Designing an antibody Fv against a BsuBI/PstI restriction endonuclease domain-containing protein from Acetobacter

Target sequence: MPDAESNAATYLTLDGKVFIAPQFAIAYDKELKNGGSCPDFVALDLPKKEIIIVEVSEASSITSLIKKITERKNRWYIPAIEILQKNKIIDESWHPPRFLGIIREEILVKTRNKFQDDADVAFISVEDTAFPWKYWNQRMEKGIANKENQETIFNQ

Starting VH and VL, numbered sequentially along each chain: VH: DVQLVESGGGLVQPGGSRKLSCSASGFTFSNSPMHWVRQAPEKGLEWVAYISASGDTKYYADTVKGRFTISRDDPKNTLFLQMTSLRSEDTAMYYCVREKLIEYGDVQFFWGQGTTLTVSS VL: DIVMTQATSSVPVTPGESVSISCRSSKSYLSLPLQGFLYWFLQRPGQSPQLLIYRASIRYSGVPDRFSGSGSGTAFTLTISRLEAEDVGVYYCMQGYKYPLTFGAGTKLELK

Predicted complex (target, then binder):
Amino acid sequence: MPDAESNAATYLTLDGKVFIAPQFAIAYDKELKNGGSCPDFVALDLPKKEIIIVEVSEASSITSLIKKITERKNRWYIPAIEILQKNKIIDESWHPPRFLGIIREEILVKTRNKFQDDADVAFISVEDTAFPWKYWNQRMEKGIANKENQETIFNQ
Amino acid sequence: DVQLVESGGGLVQPGGSRKLSCSASGFTFSNSPMHWVRQAPEKGLEWVAYISASGDTKYYADTVKGRFTISRDDPKNTLFLQMTSLRSEDTAMYYCVREKLIEYGDVQFFWGQGTTLTVSS
Amino acid sequence: DIVMTQATSSVPVTPGESVSISCRSSKSYLSLPLQGFLYWFLQRPGQSPQLLIYRASIRYSGVPDRFSGSGSGTAFTLTISRLEAEDVGVYYCMQGYKYPLTFGAGTKLELK
Repeated sequence: MPDAESNAATYLTLDGKVFIAPQFAIAYDKELKNGGSCPDFVALDLPKKEIIIVEVSEASSITSLIKKITERKNRWYIPAIEILQKNKIIDESWHPPRFLGIIREEILVKTRNKFQDDADVAFISVEDTAFPWKYWNQRMEKGIANKENQETIFNQ
Repeated sequence: DVQLVESGGGLVQPGGSRKLSCSASGFTFSNSPMHWVRQAPEKGLEWVAYISASGDTKYYADTVKGRFTISRDDPKNTLFLQMTSLRSEDTAMYYCVREKLIEYGDVQFFWGQGTTLTVSS
Repeated sequence: DIVMTQATSSVPVTPGESVSISCRSSKSYLSLPLQGFLYWFLQRPGQSPQLLIYRASIRYSGVPDRFSGSGSGTAFTLTISRLEAEDVGVYYCMQGYKYPLTFGAGTKLELK
């Protein structure tokens, strides 16, 4: 079976309209006191002008991931914007970043409940990304999962 | 109903100590970074301190660094500001401020009602 | 430190008029991050500050459409059209991008 990151990359790029940067290294910036991280992907949805920070985890414990997500503004969002703007990849028409966790099904409901009040944070099953027929129609119609559709994107 | 209710102010002598509290309800406190902001009488707003949602990262204004300590007790939904070596210029209304991330990673700030600290001999 | 400057400390106003309040930042390292974390608050007499505008131009939920924010780079403006008596108070800009977070000195709107 392809590894979880390969399955995630297929899900992210299925519509041919999303560019991904795997292992997106963000150096720590002493002046801004941010960064020092490497999200598994940064996904750029070109038609929607969306920046999506993506973490893929097969771990059964989410304590470390929860801590990182609660710090997502300084850890991921601000540094990603700075890099992408500096390199002239994004401009003012782009949305601020959002987060997608691709995690084990067994922890999915618990993790979604933990972040139920965080509109920029969504989670989907890492196991389901292995099966394109589970998500093809919804992924093509609705794009990459977000808070509104995270529970239904694999049910058609 | 989101609420932020500050307490612990009052009159304190110079060189004294005081611990302010902020009771939070109506949201997932452990997911929210928190701030203290103050406003001296008839003056503008001054940011005082920050604590991350995990509690591991703290920042302070230079005017309070070394004298004030921000902390949180997530099980009790409570934010604290421990103040020592108080000076007359610390006299202010102190506000508890919640940082909330919303759709597309935008950040919003929500204020409590404030508690007044007076440092006077 | 990023200094936020509101050059005008007070503006006498009349209900029904339009008024603009300016805010400038001392640095523009990366304009998109600063604009993304540029805020306007209103503090009415005797009240705590309340959020009006985030991301320089987006109205917070429930804020009337007579309030609008604009600007980029280092220069930002809050415009109030068809001003109402309840709009009096002190308006603060704030940057939430770099620590320490910093506010403008405030611009007070008061009835003539």

Every structure and binding outcome here comes from prediction, and none has been measured.

1. What does VH E99W do in CDR-H3? The mutant ranks far lower than the parent sequence. VH E99 forms a salt bridge with target K73, and with tryptophan there, no reliable complex is predicted. Losing the charge, adding a bulky ring, or both could be responsible. The glutamate stays.

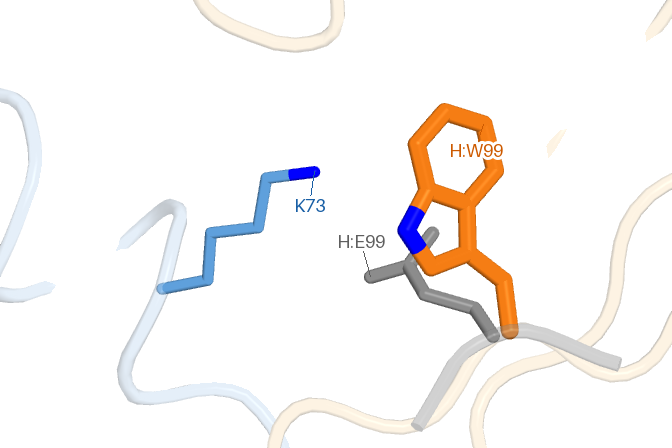
VH E99W near target K73, with the old side chain in gray, the new one in orange and target residues in blue. Dashes in these pictures mark polar contacts in a single prediction; a bond that most other predictions lack is treated as absent in the text.

2. How do VH Y104R, VH V107P and VL L30Y fare together? They are predicted to be damaging. VH R104 trades the tyrosine's packing on target E50 and H95 for a salt bridge to E50 and contact with P96. VH P107 still touches target K73, and VL Y30 still meets target E82. Elsewhere, VH N31 loses its hydrogen bond to target D118, VH L101 leaves target Y77, and VH G105 loses its backbone bond with target P97. Proline may distort CDR-H3, but no substitution can be blamed individually, and none is kept.

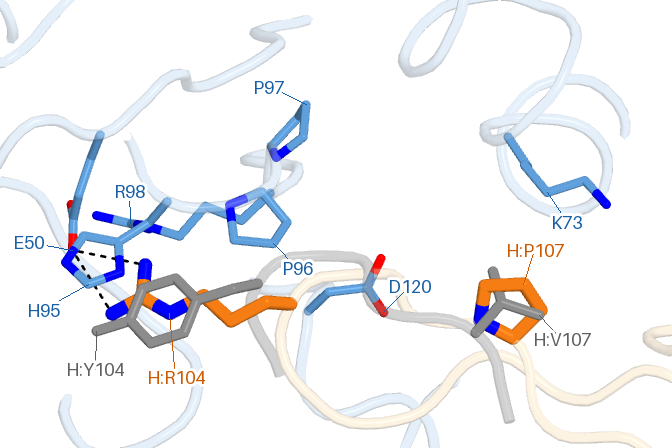
VH Y104R and V107P, with target residues including E50, K73, H95, P96 and P97.

3. What happens when VH Y104R is paired with VL G36Y in CDR-L1? This mutant ranks higher and becomes the parent sequence. VH R104 now packs only against target H95. Where glycine made no lasting contact, VL Y36 lies against target I81 and P96 and hydrogen-bonds to the W94 backbone. The backbone of VL G96 also gains a bond to target K73. A ring covering nonpolar surface while its hydroxyl finds a partner is a plausible benefit, though the two substitutions arrive together.

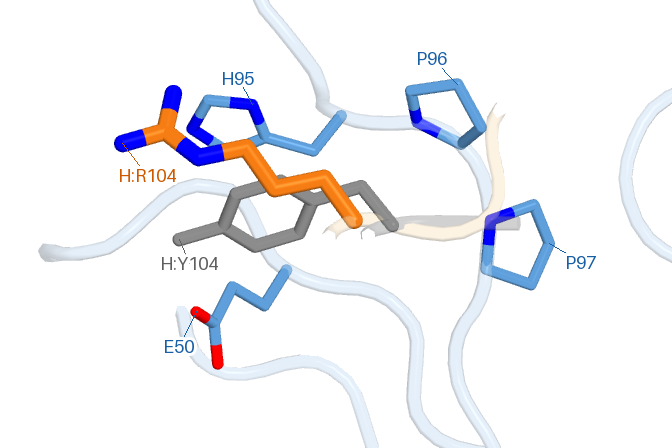
VH Y104R beside target E50, H95, P96 and P97.

4. How does CDR-H2 respond to VH S54R? The mutant ranks lower, so serine is retained. VH S54 packs against target K67 and hydrogen-bonds to E71. Arginine touches both, but loses the bond and brings a positive charge close to the lysine, which probably repels it. VH Y59 also loses its bond to the target K33 backbone, and VL K98 loses contact with target L32.

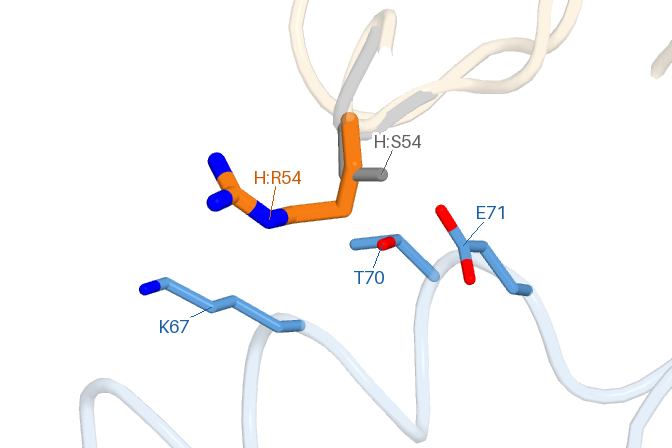
VH S54R with target K67, T70 and E71.

5. What about VH L101F in CDR-H3? The substitution is predicted to be advantageous and is carried forward. Leucine and phenylalanine contact the same target residues: R72, K73, Y77 and D120. The broader ring may fit better against the tyrosine and the carbon-rich stems of the charged side chains. That remains an inference, since no new partner appears, and VH V107 no longer packs on target K73.

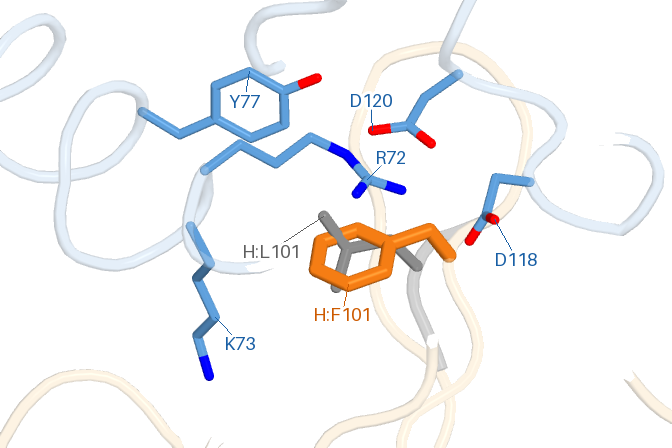
VH L101F among target R72, K73, Y77, D118 and D120.

6. What is the combined effect of VH Y59F, VH F101D and VL Y97F? The mutant falls far down the ranking and is dropped. In the parent sequence, VH Y59 hydrogen-bonds to the target L32 backbone, VL Y97 hydrogen-bonds to target E82, and VH F101 fills the site just described. The substitutions remove two hydroxyls and put a negative charge where the ring meets target D120. Any of these could matter, and the predicted complex is too uncertain to show new contacts.

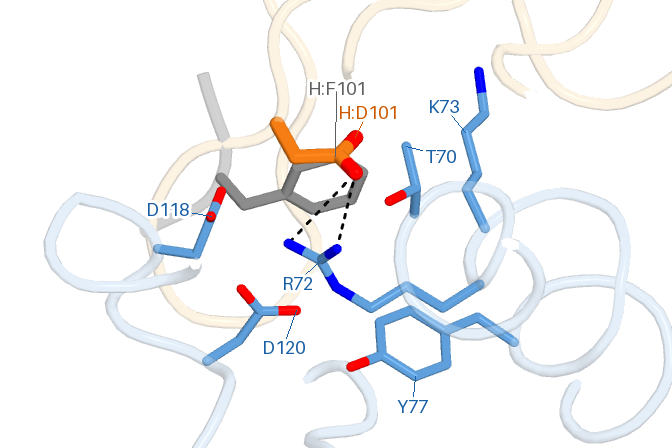
VH F101D, with target residues including R72, K73, Y77 and D120.

7. Does VH N31Y in CDR-H1 change the ranking? It is predicted to be tolerated, with no real gain, so the parent sequence stands. Asparagine hydrogen-bonds to target K114 and D118 and touches F115. Tyrosine gives up those bonds and packs against target I66, T70, K114 and F115. The wider packing seems to offset the lost polar contacts.

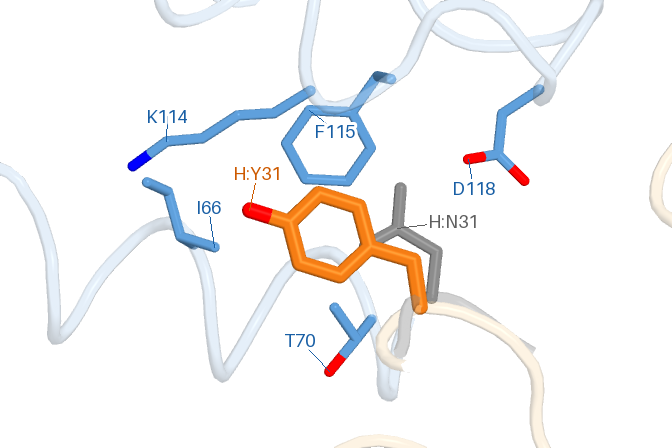
VH N31Y with target I66, T70, K114, F115 and D118.

8. Where do VH A53G and T57E in CDR-H2, together with VL L30Y in CDR-L1, leave the design? It ranks higher, and all three join the parent sequence. VH G53 only grazes target T70, which alanine packed against, while the neighboring VH S54 backbone gains a hydrogen bond to that threonine. VH E57 bonds to target N74, where threonine merely brushed target E71. VL Y30 extends leucine's contact with target E82 along the helix to Q85 and K86, and the VL S31 backbone gains a bond to Q85. These gains appear to outweigh the loss of VH N31's bond to the target K114 side chain and VL L32's contact with target I81. The credit cannot be divided, especially as VL L30Y also belongs to the lower-ranking second mutant.

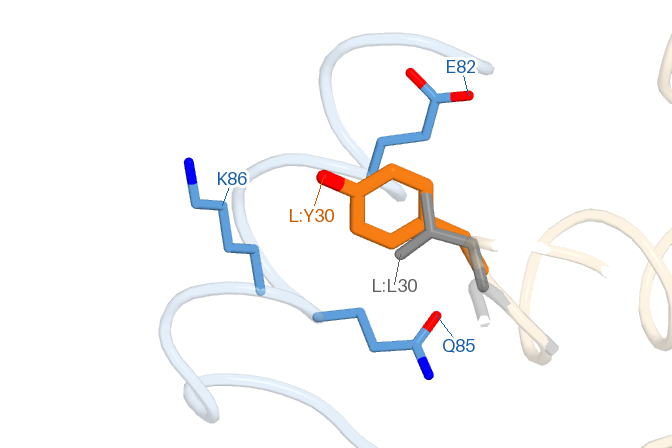
VL L30Y beside target E82, Q85 and K86.

9. What follows from VH G105Y in CDR-H3? The ranking hardly moves, and glycine stays. It only skims target P96, P97 and D120, whereas tyrosine packs against P96, R98 and D120. VH T28 gains a hydrogen bond to target Q116 and VL K98 a salt bridge to target E82, but VH D106 leaves target P96. There is room for a ring, yet the added contacts bring no predicted advantage.

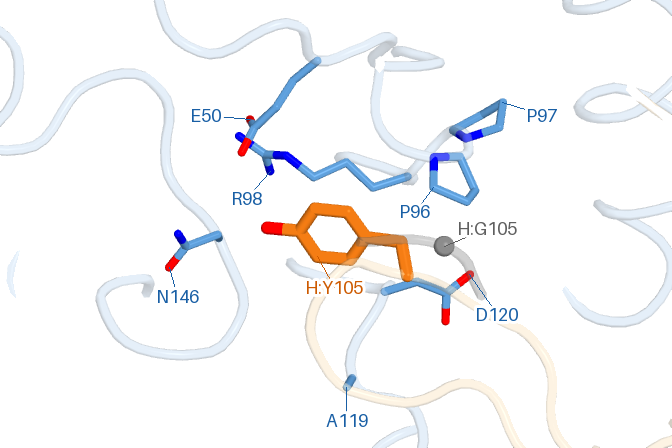
VH G105Y, with target residues including P96, P97, R98 and D120.

10. How does the design take VH R104S? The mutant ranks level with the parent sequence, which is kept. Arginine packs on target H95, while the short serine hardly reaches H95 or P96, and VL L32 regains target I81. The arginine therefore looks dispensable here, which hints that VL G36Y supplies the gain in the third mutant.

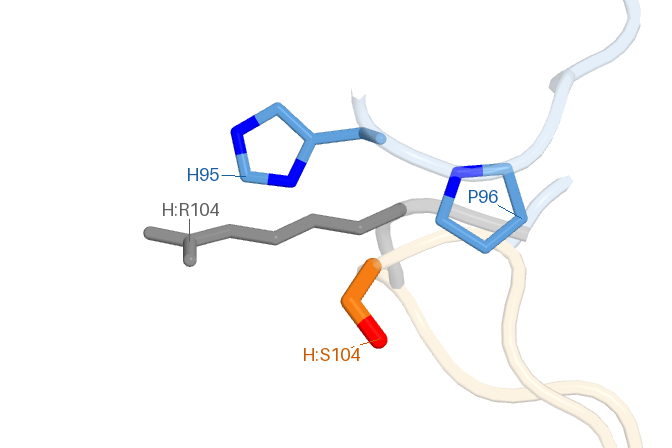
VH R104S near target H95 and P96.

11. What does VL Y97L do in CDR-L3? It is predicted to be damaging and is not adopted. Tyrosine packs against target I78 and E82 and hydrogen-bonds to the latter, while leucine keeps only I78. CDR-L1 contacts also shift: VL Y30 loses target E82, Q85 and K86, as VL Q35 and Y36 gain contacts around target D91, E92 and W94. VL Y97 may thus both grip the helix and help hold the neighboring loop against it.

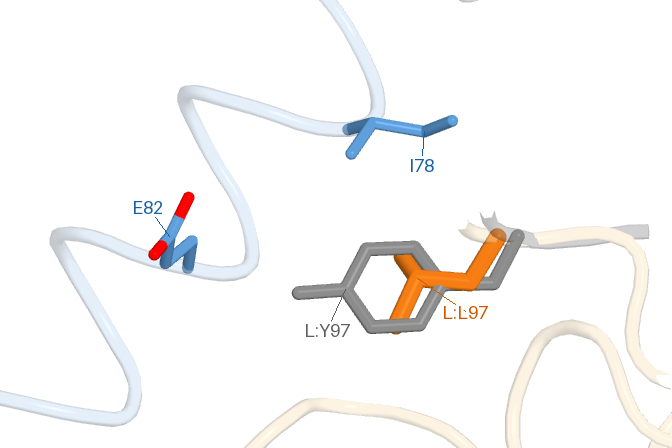
VL Y97L with target I78 and E82.

12. Does VH V107A in CDR-H3 make a difference? The predicted effect is neutral, and valine remains. By now it makes only glancing contact with target K73, and alanine has no steady partner, so there is probably little to lose. Elsewhere, VL K98 exchanges packing on target L32 for a salt bridge to target E82.

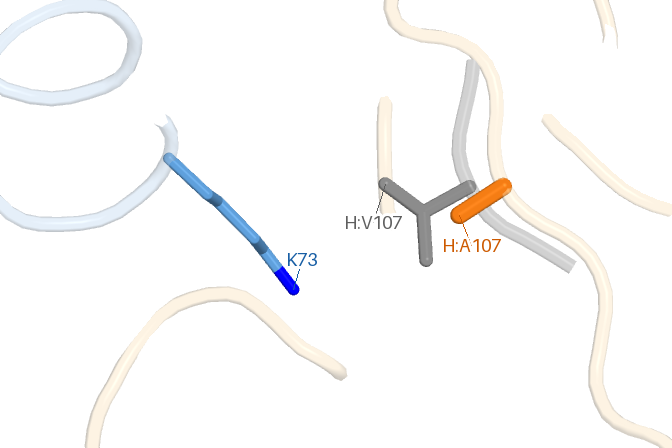
VH V107A near target K73.

13. How do VL Y29E and Q35R in CDR-L1 fare alongside VL Y99F in CDR-L3? Together they are predicted to be tolerated, leaving the parent sequence in place. VL position 29 has no lasting target contact before or after, and VL R35 loses the glutamine's faint touch on target E92. VL F99 only brushes target N74, which the tyrosine packed against. Neither new charge finds a partner, which may explain why so little changes.

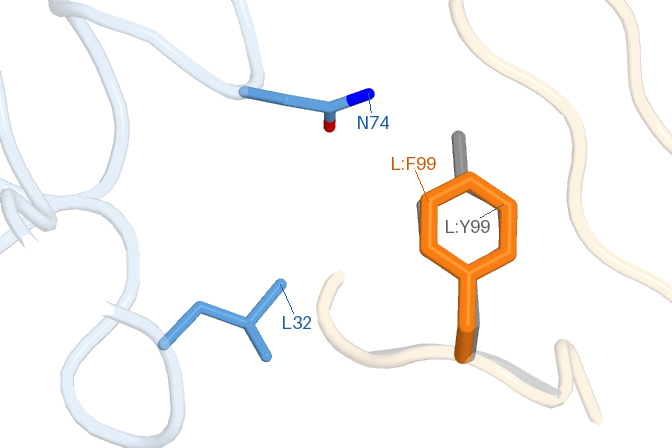
VL Y99F with target L32 and N74.

14. What happens with VH F101Y? The mutant ranks about the same, so phenylalanine is retained. Tyrosine keeps target R72, K73 and D120, loses Y77, and adds a backbone-to-backbone hydrogen bond with target A119. Either aromatic ring seems to suit the site. VH E99 loses its salt bridge to target K73, while VL K98 gains one to target E82. This suggests that the harm from VH E99W involves more than a missing bridge.

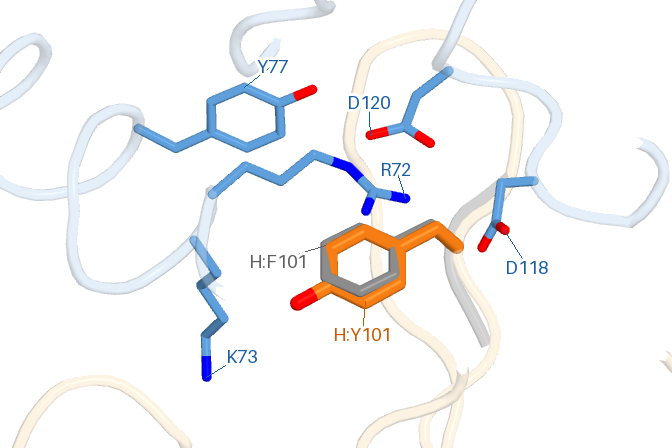
VH F101Y among target R72, K73, Y77, D118 and D120.

15. What comes of VH Y50E in CDR-H2 with VH D106E in CDR-H3? The pair leaves the ranking essentially unchanged and is not carried forward. VH E106 packs on target P96 just as aspartate does. VH E50 loses the tyrosine's hydrogen bond to target N74, and VH E57 loses its own as well. Meanwhile, VL R55 bonds to the target W94 backbone and VL K98 forms a salt bridge with target E82. These gains may compensate, or the bonds to N74 may count for little.

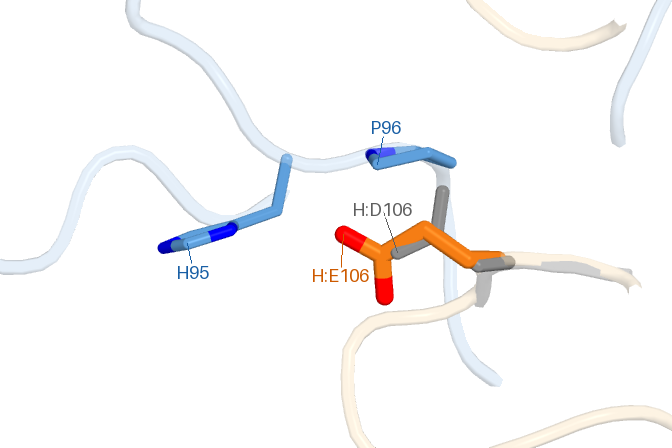
VH D106E beside target H95 and P96.

The best design is the eighth mutant, which carries VH A53G, T57E, L101F and Y104R with VL L30Y and G36Y. It ranks far higher than the starting design, and its interface is predicted with confidence.

Final sequences: VH: DVQLVESGGGLVQPGGSRKLSCSASGFTFSNSPMHWVRQAPEKGLEWVAYISGSGDEKYYADTVKGRFTISRDDPKNTLFLQMTSLRSEDTAMYYCVREKFIERGDVQFFWGQGTTLTVSS VL: DIVMTQATSSVPVTPGESVSISCRSSKSYYSLPLQYFLYWFLQRPGQSPQLLIYRASIRYSGVPDRFSGSGSGTAFTLTISRLEAEDVGVYYCMQGYKYPLTFGAGTKLELK

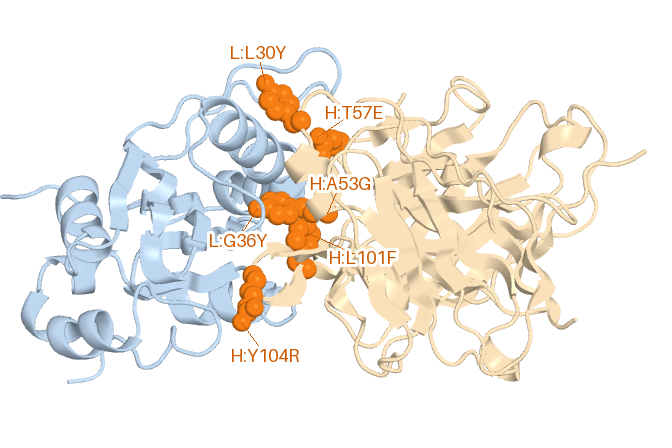
The final complex, with the target in pale blue, the binder in pale orange and side chains that differ from the start as orange spheres.

For this target, the predictions favor aromatic side chains on and around the helical stretch from K67 to K86. VH position 101 prefers phenylalanine or tyrosine against target R72, K73 and D120. VL position 97 prefers tyrosine to leucine, covering target I78 and bonding to E82. Tyrosines at VL 36, against target I81 and P96, and VL 30, against target E82, Q85 and K86, also appear favorable, though neither is tested alone.

Among the polar contacts, the predictions favor keeping glutamate at VH 99 opposite target K73 and a small hydrogen-bonding serine at VH 54 beside target E71. VH 31, 104, 105 and 107 allow some variation without gain. The changes to avoid are tryptophan at VH 99, arginine at VH 54 next to target K67, and leucine at VL 97. Aspartate at VH 101 and proline at VH 107 are also suspect, although each is seen only alongside other substitutions.